An isoleucine set in a loop, close to two phenylalanines on neighbouring strands, gave this site its character. The target was a bacterial secretion system C-terminal sorting domain-containing protein, and the binder was a 92-residue miniprotein. All structures and binding outcomes described here came from prediction rather than experiment.

Target sequence: MITPNEFAISQNYPNPFNPTTVISFSLPVAGLVNLEVFNINGRNVGSAQDRPLRDGWMEAGQHNITFDGSDLPSGIYFARMTAEDYTQTQKLVLLK

Starting binder: DEDNEYSITFTRDDDGNITAVAKDKDGNDIDIDDLELMRRKAVAEGFFESFSEDTAEYDGEEFSDGDNPVALLKLTYDKKTKTVTYKLRKLN

The two are predicted to dock like this:
């Protein structure tokens, strides 16, 4: 099994997206991960949904999470990953 | 209503530190609710970290920070000055 060497969040694919995209990230070690998606008002668009945005323990390796924007207006969104000292944000562009 | 207008400006320095200054319509410093400030700062970080364009502008949107409904008059991002500015109006 090949374990990633670094924390990283990749540009989502597809981007722009309609209505779903895949957010991909890598963990070199197991640990606590926070992944949020928020709009330009700073409101987490997934926090009240049944669909997971990740907030909890994850194993080392490559991870893919589907983000569904079906209920969202077209526009700019941000996906932010925090794990240990790593924090990085990616721009998501929803075009319906 | 201009009397309910305020702005929040975030600036990122070369070390990555973000400072925030909030002002009323007359340019006086004001305090911003902690939750609102946290949300606006998260958006500013998103622009600083992920936009490749030199500038961006957004306007004309109503939204709520819980019990504080506001209208977005203008949101601007400027890569050269490393600033994000919210111009907002409180809704009764």
């Amino acid at each position: 099994m090949i374990t990633p060497n670094e924390f990283a969040i990749s540009q989502n694919y597809p981007n722009p997206f309609n209505p779903t995209t895949v957010i991909s990230f890598s963990l070199p070690v197991a640990g606590l991960v926070n992944l949020e998606v928020f709009n330009i008002n700073g409101r987490n668009v997934g926090s009240a949904q049944d669909r997971p945005l990740r907030d909890g323990w994850m194993e080392a390796g490559q991870h893919n999470i589907t983000f569904d924007g079906s209920d969202l207006p077209s526009g700019i969104y941000f996906a932010r990953m925090t794990a240990e000292d790593y924090t990085q944000t990616q721009k998501l562009v929803l075009l319906k | 209503d201009e009397d309910n207008e305020y702005s929040i400006t975030f600036t990122r320095d070369d070390d990555g530190n973000i400072t925030a200054v909030a002002k009323d319509k007359d340019g006086n410093d004001i305090d911003i609710d902690d939750l609102e400030l946290m949300r606006r700062k998260a958006v500013a970080e998103g622009f600083f970290e992920s936009f490749s364009e030199d500038t961006a502008e957004y306007d004309g949107e109503e939204f709520s920070d819980g019990d504080n409904p506001v209208a977005l008059l203008k949101l601007t991002y400027d890569k050269k000055t490393k600033t994000v500015t919210y111009k907002l109006r409180k809704l009764n």

The binder laid its first helix across the target's Phe38, Ile40 and Phe78, while residues from its strands met the loop around Ile40. Each candidate was made from the best design so far, called the reference, and its changes were carried forward only if it was predicted to bind better.

## Candidate 1: F47P/E49V

F47P/E49V was predicted to impair binding severely. In the reference helix, Phe47 packed against the target's Phe78, and Glu49 hydrogen-bonded to the target's Thr89. The candidate had no reliable bound structure. Proline may have distorted the helix, and valine lacks a polar side chain, but their effects could not be separated.

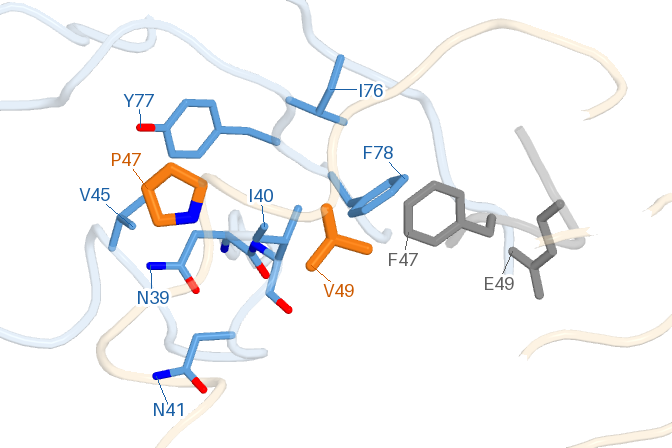
F47P/E49V laid onto the earlier pose near target Ile40, Ile76 and Phe78, with old side chains gray, new ones orange and target residues blue. Throughout, dashed lines are the polar contacts of just the one model drawn; some don't hold up in repeat predictions, and the text doesn't count them.

## Candidate 2: R39F/V43I

For R39F/V43I, the predicted effect was strongly negative. The binder's Arg39 had rested against target Gly42 and Arg43, and its Val43 against target Phe38 and Ile40. Although phenylalanine removed a positive charge from beside another, no dependable pose emerged. Either helix change could have been responsible.

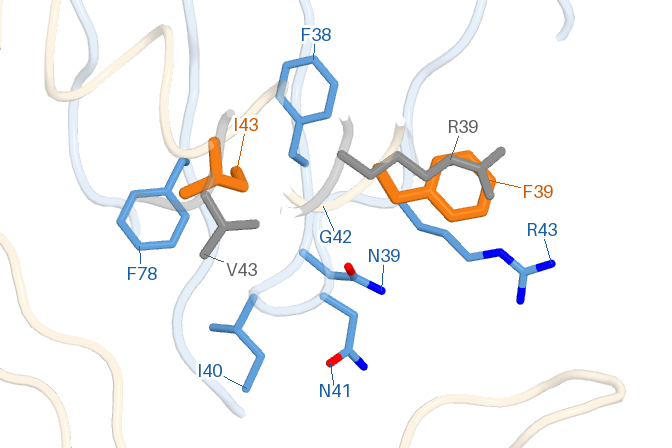
R39F/V43I near target Phe38, Ile40, Gly42 and Arg43.

## Candidate 3: E45D

E45D left predicted binding about the same. Glu45, on the binder's helix, had formed a salt bridge with target Arg80, which the shorter aspartate scarcely reached. Hydrogen bonding to the target's Thr89 also passed from binder Glu49 to Ser50. The bridge seemed dispensable, or else offset by this rearrangement.

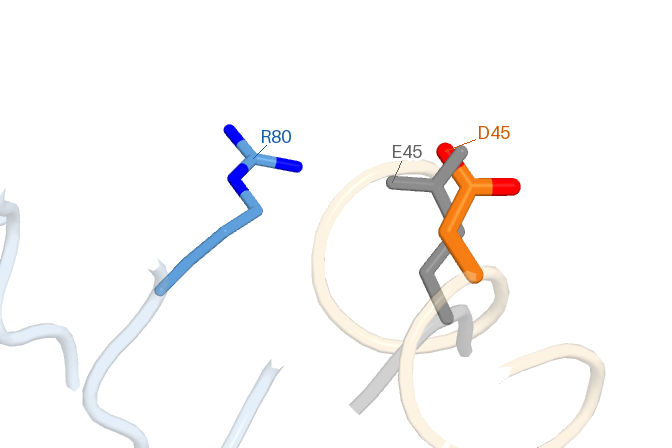
E45D beside target Arg80.

## Candidate 4: S50E/E53D

A large negative effect was predicted for S50E/E53D. The binder's Ser50 had packed against target Gln90 and Lys91, and Glu53, in the following loop, had formed a salt bridge with that lysine. Neither replacement kept a steady contact, and binder Phe51 lost its packing on target Phe78. Acidic groups near a lysine were apparently not enough without a suitable fit.

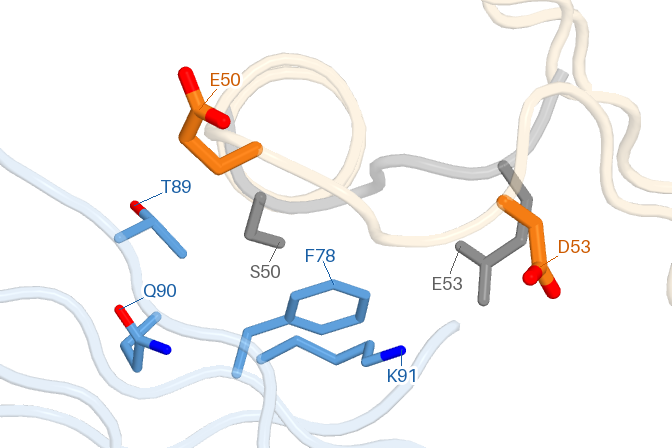
S50E/E53D near target Phe78, Thr89, Gln90 and Lys91.

## Candidate 5: V43L

V43L was predicted to impair binding greatly. Valine had packed on the target's Phe38 and Ile40, whereas leucine met Ile40, Gly42 and Phe78. New backbone hydrogen bonds appeared along the helix, but binder Glu49 lost its bonds to target Thr89. The larger side chain probably changed how the helix sat.

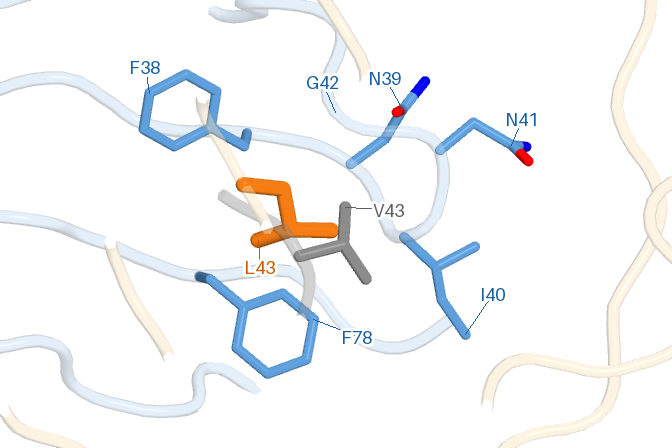
V43L among target Phe38, Ile40, Gly42 and Phe78.

## Candidate 6: E49G

The predicted effect of E49G was negative. Glutamate had packed on and hydrogen-bonded to target Thr89, while glycine held no lasting contact. The binder's Ser50 and Phe51 also lost packing on target Lys91 and Ile76, respectively. Glycine's flexibility may have loosened this end of the helix, so the missing bonds need not have been the cause.

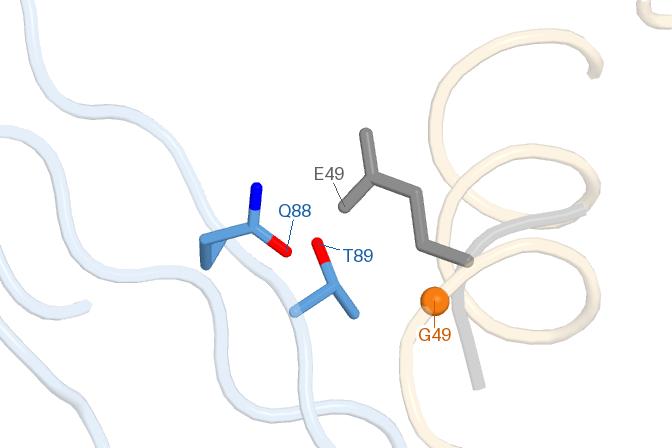
E49G beside target Gln88 and Thr89.

## Candidate 7: E53I

With E53I, binding was predicted to be badly impaired. The change replaced the loop glutamate that paired with target Lys91, and the complex could no longer be modelled with confidence. A branched hydrocarbon may have suited this loop poorly, but the lost salt bridge was not established as the reason.

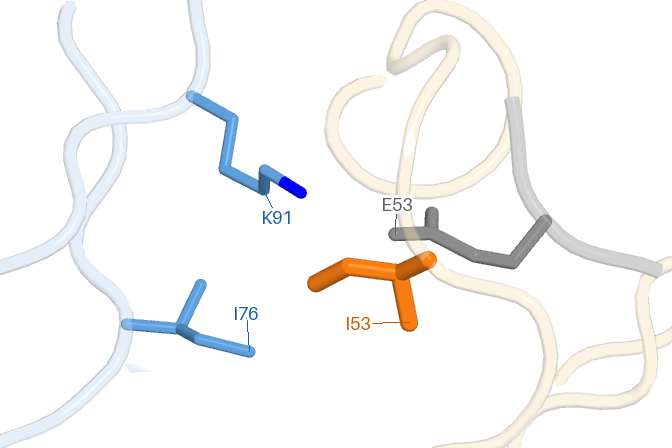
E53I near target Ile76 and Lys91.

## Candidate 8: G46A

G46A was predicted to improve binding. The binder's Gly46 had only grazed target Phe78 and Thr89, whereas alanine packed against both Phe38 and Phe78. Its methyl group probably filled a small hydrophobic gap, and alanine also favors a helix more than glycine does. Binder Arg39 gained a salt bridge with target Asp50, though Glu49 lost its bond to the backbone of target Thr89. This candidate became the reference.

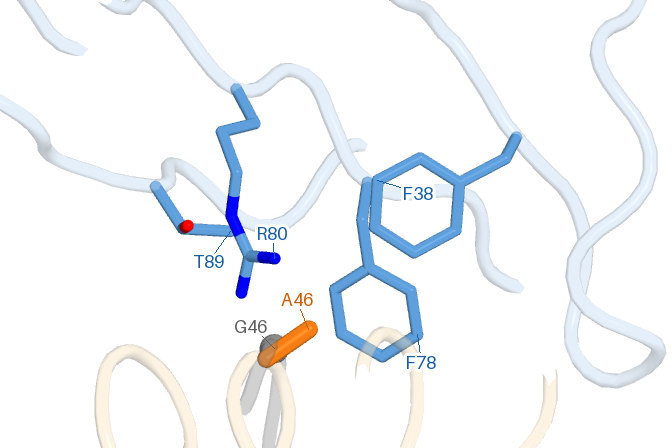
G46A among target Phe38, Phe78, Arg80 and Thr89.

## Candidate 9: R40E/S50G

R40E/S50G had a strongly negative predicted effect. The binder's Arg40 had hydrogen-bonded to the backbone of target Asn41, and its Ser50 had lightly brushed the strand bearing target Thr89. No credible pose remained. Glutamate cannot donate arginine's hydrogen bond and glycine tends to weaken helices, so either might have contributed.

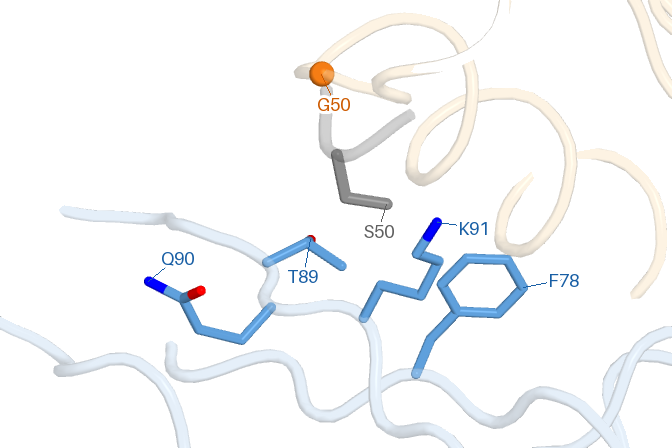
S50G laid onto the earlier pose near target Phe78, Thr89, Gln90 and Lys91.

## Candidate 10: R40N

R40N was predicted to impair binding. Asparagine made only glancing contact with target Asn41, whose backbone the arginine had bonded. The hydrogen bond from binder Tyr86 to the backbone of target Ile40 disappeared too. Arginine's reach appeared to help secure this loop.

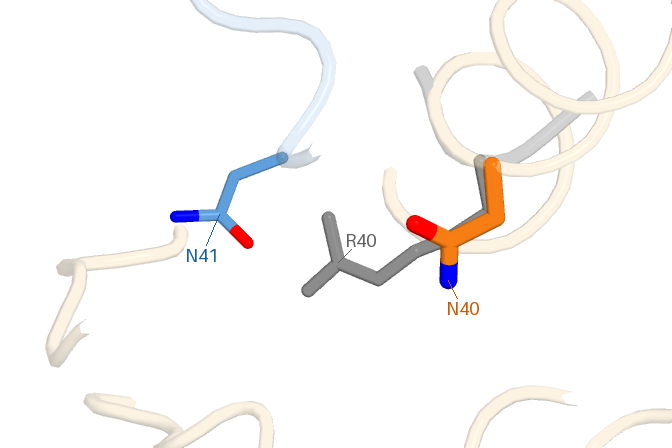
R40N beside target Asn41.

## Candidate 11: Y58F/A71N

The predicted effect of Y58F/A71N was roughly neutral. Phenylalanine packed on the target's Ile40 and Ile76 just as tyrosine had, suggesting that the ring mattered more than the hydroxyl. Binder position 71, on another strand, had no steady target contact as alanine or asparagine. The reference stayed unchanged.

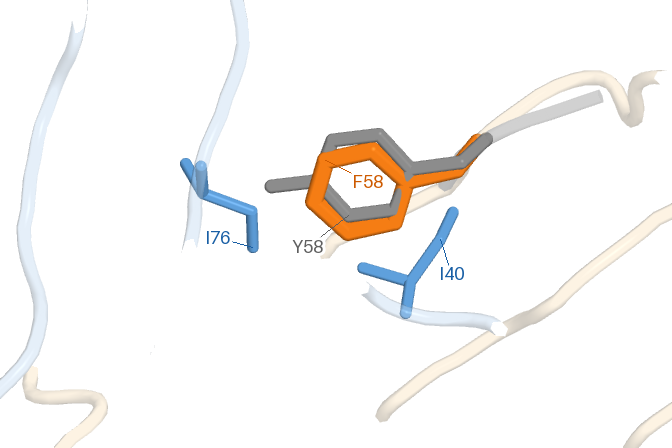
Y58F against target Ile40 and Ile76.

## Candidate 12: V43M

For V43M, a severe impairment of binding was predicted. Valine's packing on target Phe38 and Ile40 gave way to a complex with no trustworthy pose. Methionine is hydrophobic and flexible, but like leucine it was probably too large for this space.

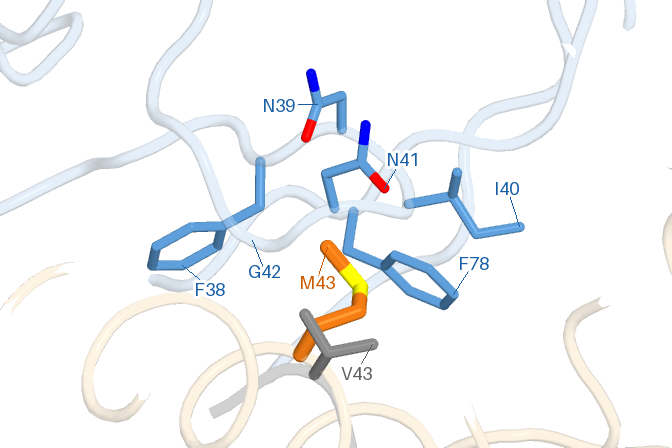
V43M near target Phe38, Ile40 and Phe78.

## Candidate 13: F63W/D65L

F63W/D65L had a positive predicted effect. On the binder's fourth strand, Phe63 had packed on target Asn41, and tryptophan extended that contact to Arg43. Asp65 had been at the fringe of the same arginine, while leucine made no steady contact. Binder Arg39 gained a hydrogen bond to the backbone of target Gly42, and binder Ser64 lost its backbone bond to target Arg43.

A broad indole ring suits the flat, charged end of an arginine, which offered a plausible explanation, but neither change was tested alone. Both entered the reference.

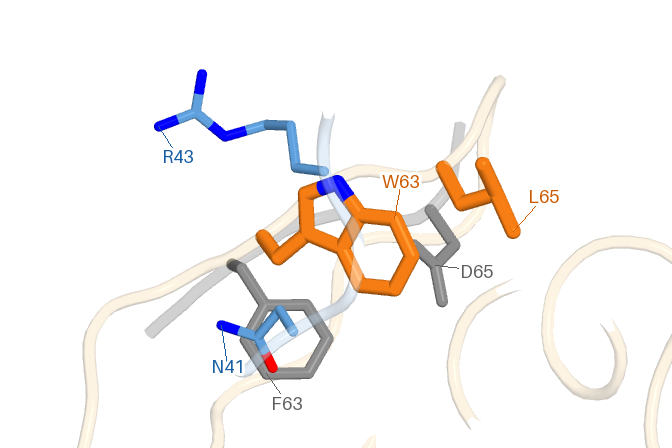
F63W/D65L near target Asn41 and Arg43.

## Candidate 14: S50T

S50T was predicted to improve binding further. In the reference, this serine made only faint contact with the target, whereas threonine packed on its Thr89, Gln90 and Lys91. The added methyl group seemed to close the gap to that strand while retaining a hydroxyl. Although binder Glu49 lost a bond to the backbone of target Thr89, the change was carried forward.

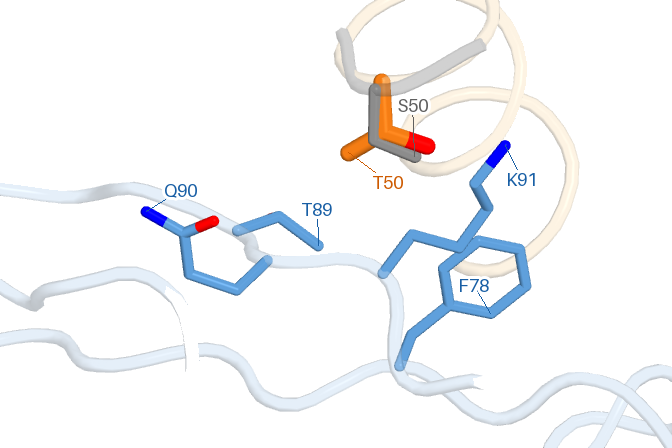
S50T beside target Phe78, Thr89, Gln90 and Lys91.

## Candidate 15: F47P

On its own, F47P had a large negative predicted effect. Phenylalanine had packed on target Ile40 and Phe78, while proline met Thr89 in a shifted pose. Binder Ala46 left target Phe38, and binder Arg39 lost its bridge to target Asp50. Removing the ring and disturbing the helix probably both contributed.

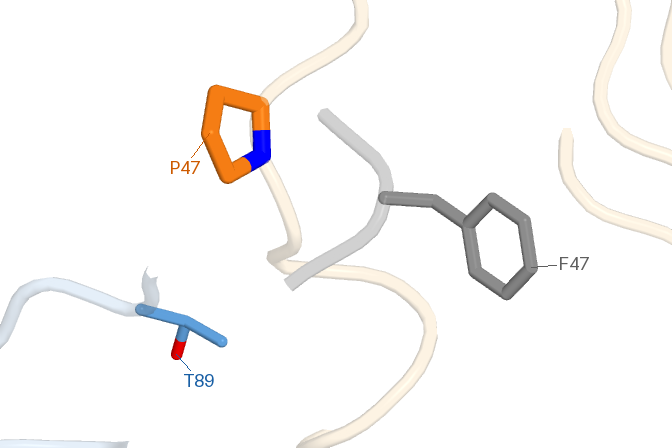
F47P near target Thr89, with the old binder laid onto the new pose.

## Candidate 16: V43I/Y58K

V43I/Y58K was predicted to impair binding heavily. The binder's Val43 and Tyr58 had both packed on target Ile40, and also on Phe38 and Ile76, respectively. The candidate could not be placed with confidence. Lysine would bring a charge to a hydrophobic patch, but its role could not be separated from the isoleucine's.

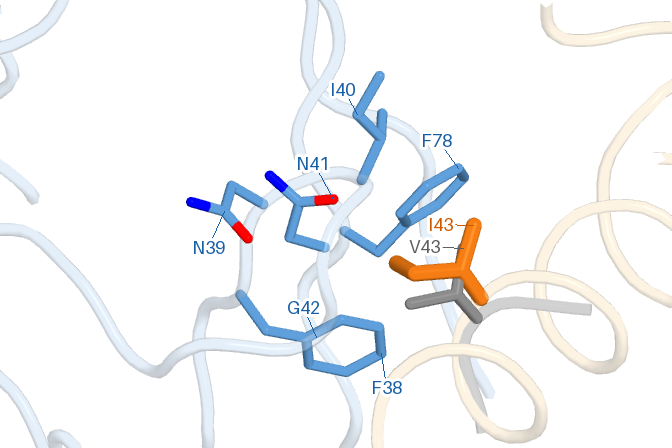
V43I near target Phe38, Ile40 and Phe78.

## Candidate 17: V43I

The predicted effect of V43I alone was strongly negative. Isoleucine kept valine's contacts with target Phe38 and Ile40 and added Gly42. However, binder Arg39 lost its bridge to target Asp50, and binder Tyr86 its bond to the backbone of target Ile40. Even one extra carbon seemed to crowd the loop, which could also account for the earlier pairs containing this change.

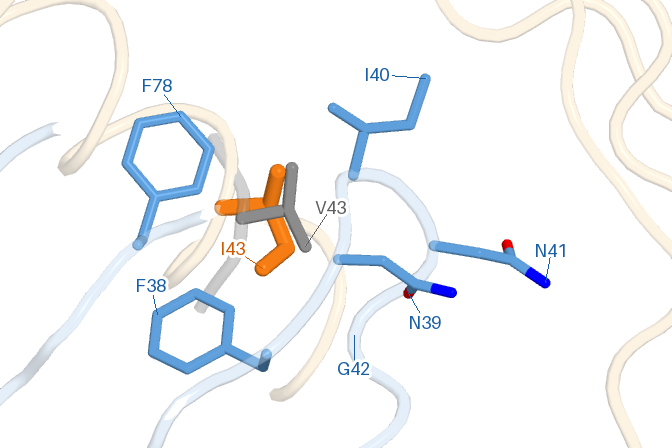
V43I against target Phe38, Ile40 and Gly42.

## Candidate 18: E49D/E53Y

E49D/E53Y made little predicted difference to binding. The binder's Glu49 had formed a salt bridge with target Arg80 and a hydrogen bond with Thr89, and aspartate kept neither. Tyrosine only skimmed target Lys91, the former partner of Glu53. These polar links were apparently not essential here, and the contacts did not explain why tyrosine was tolerated when isoleucine had not been. Neither change was kept.

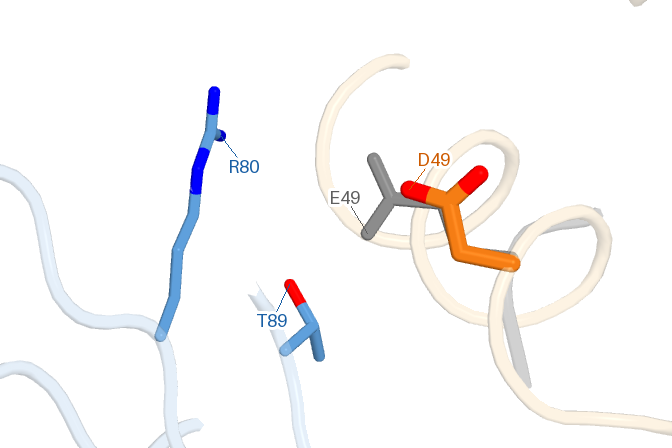
E49D near target Arg80 and Thr89.

## What the target favored

The best design was candidate 14, carrying G46A/S50T/F63W/D65L. Its interface was modelled with confidence, and it was predicted to bind far better than the starting design.

Final binder: DEDNEYSITFTRDDDGNITAVAKDKDGNDIDIDDLELMRRKAVAEAFFETFSEDTAEYDGEEWSLGDNPVALLKLTYDKKTKTVTYKLRKLN

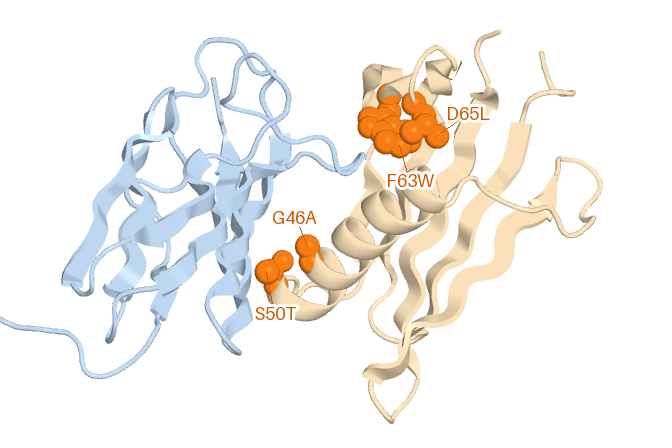
The final complex, with the target pale blue, the binder pale orange and side chains that differ from the start as orange spheres.

The predictions favored a close hydrophobic fit over the target's Phe38, Ile40, Ile76 and Phe78. On the binder, this meant valine at 43, alanine at 46, phenylalanine at 47 and an aromatic ring at 58, with Phe51 and Leu72 completing the patch. Threonine at 50 suited the target strand from Thr89 to Lys91.

Around the target's Ile40 loop, the favored design kept Arg40 and Tyr86 as hydrogen-bond donors, with Arg39 reaching target Asp50. Its Trp63 lay against target Asn41 and Arg43, though the gain was shown only together with Leu65. The salt bridges from binder positions 45, 49 and 53 appeared more negotiable.

The predictions argued against enlarging the binder's Val43, placing proline at 47 or glycine at 49, shortening Arg40 to asparagine, and putting isoleucine at 53. Added bulk was favored where the binder had left a gap, and disfavored where it already fitted closely.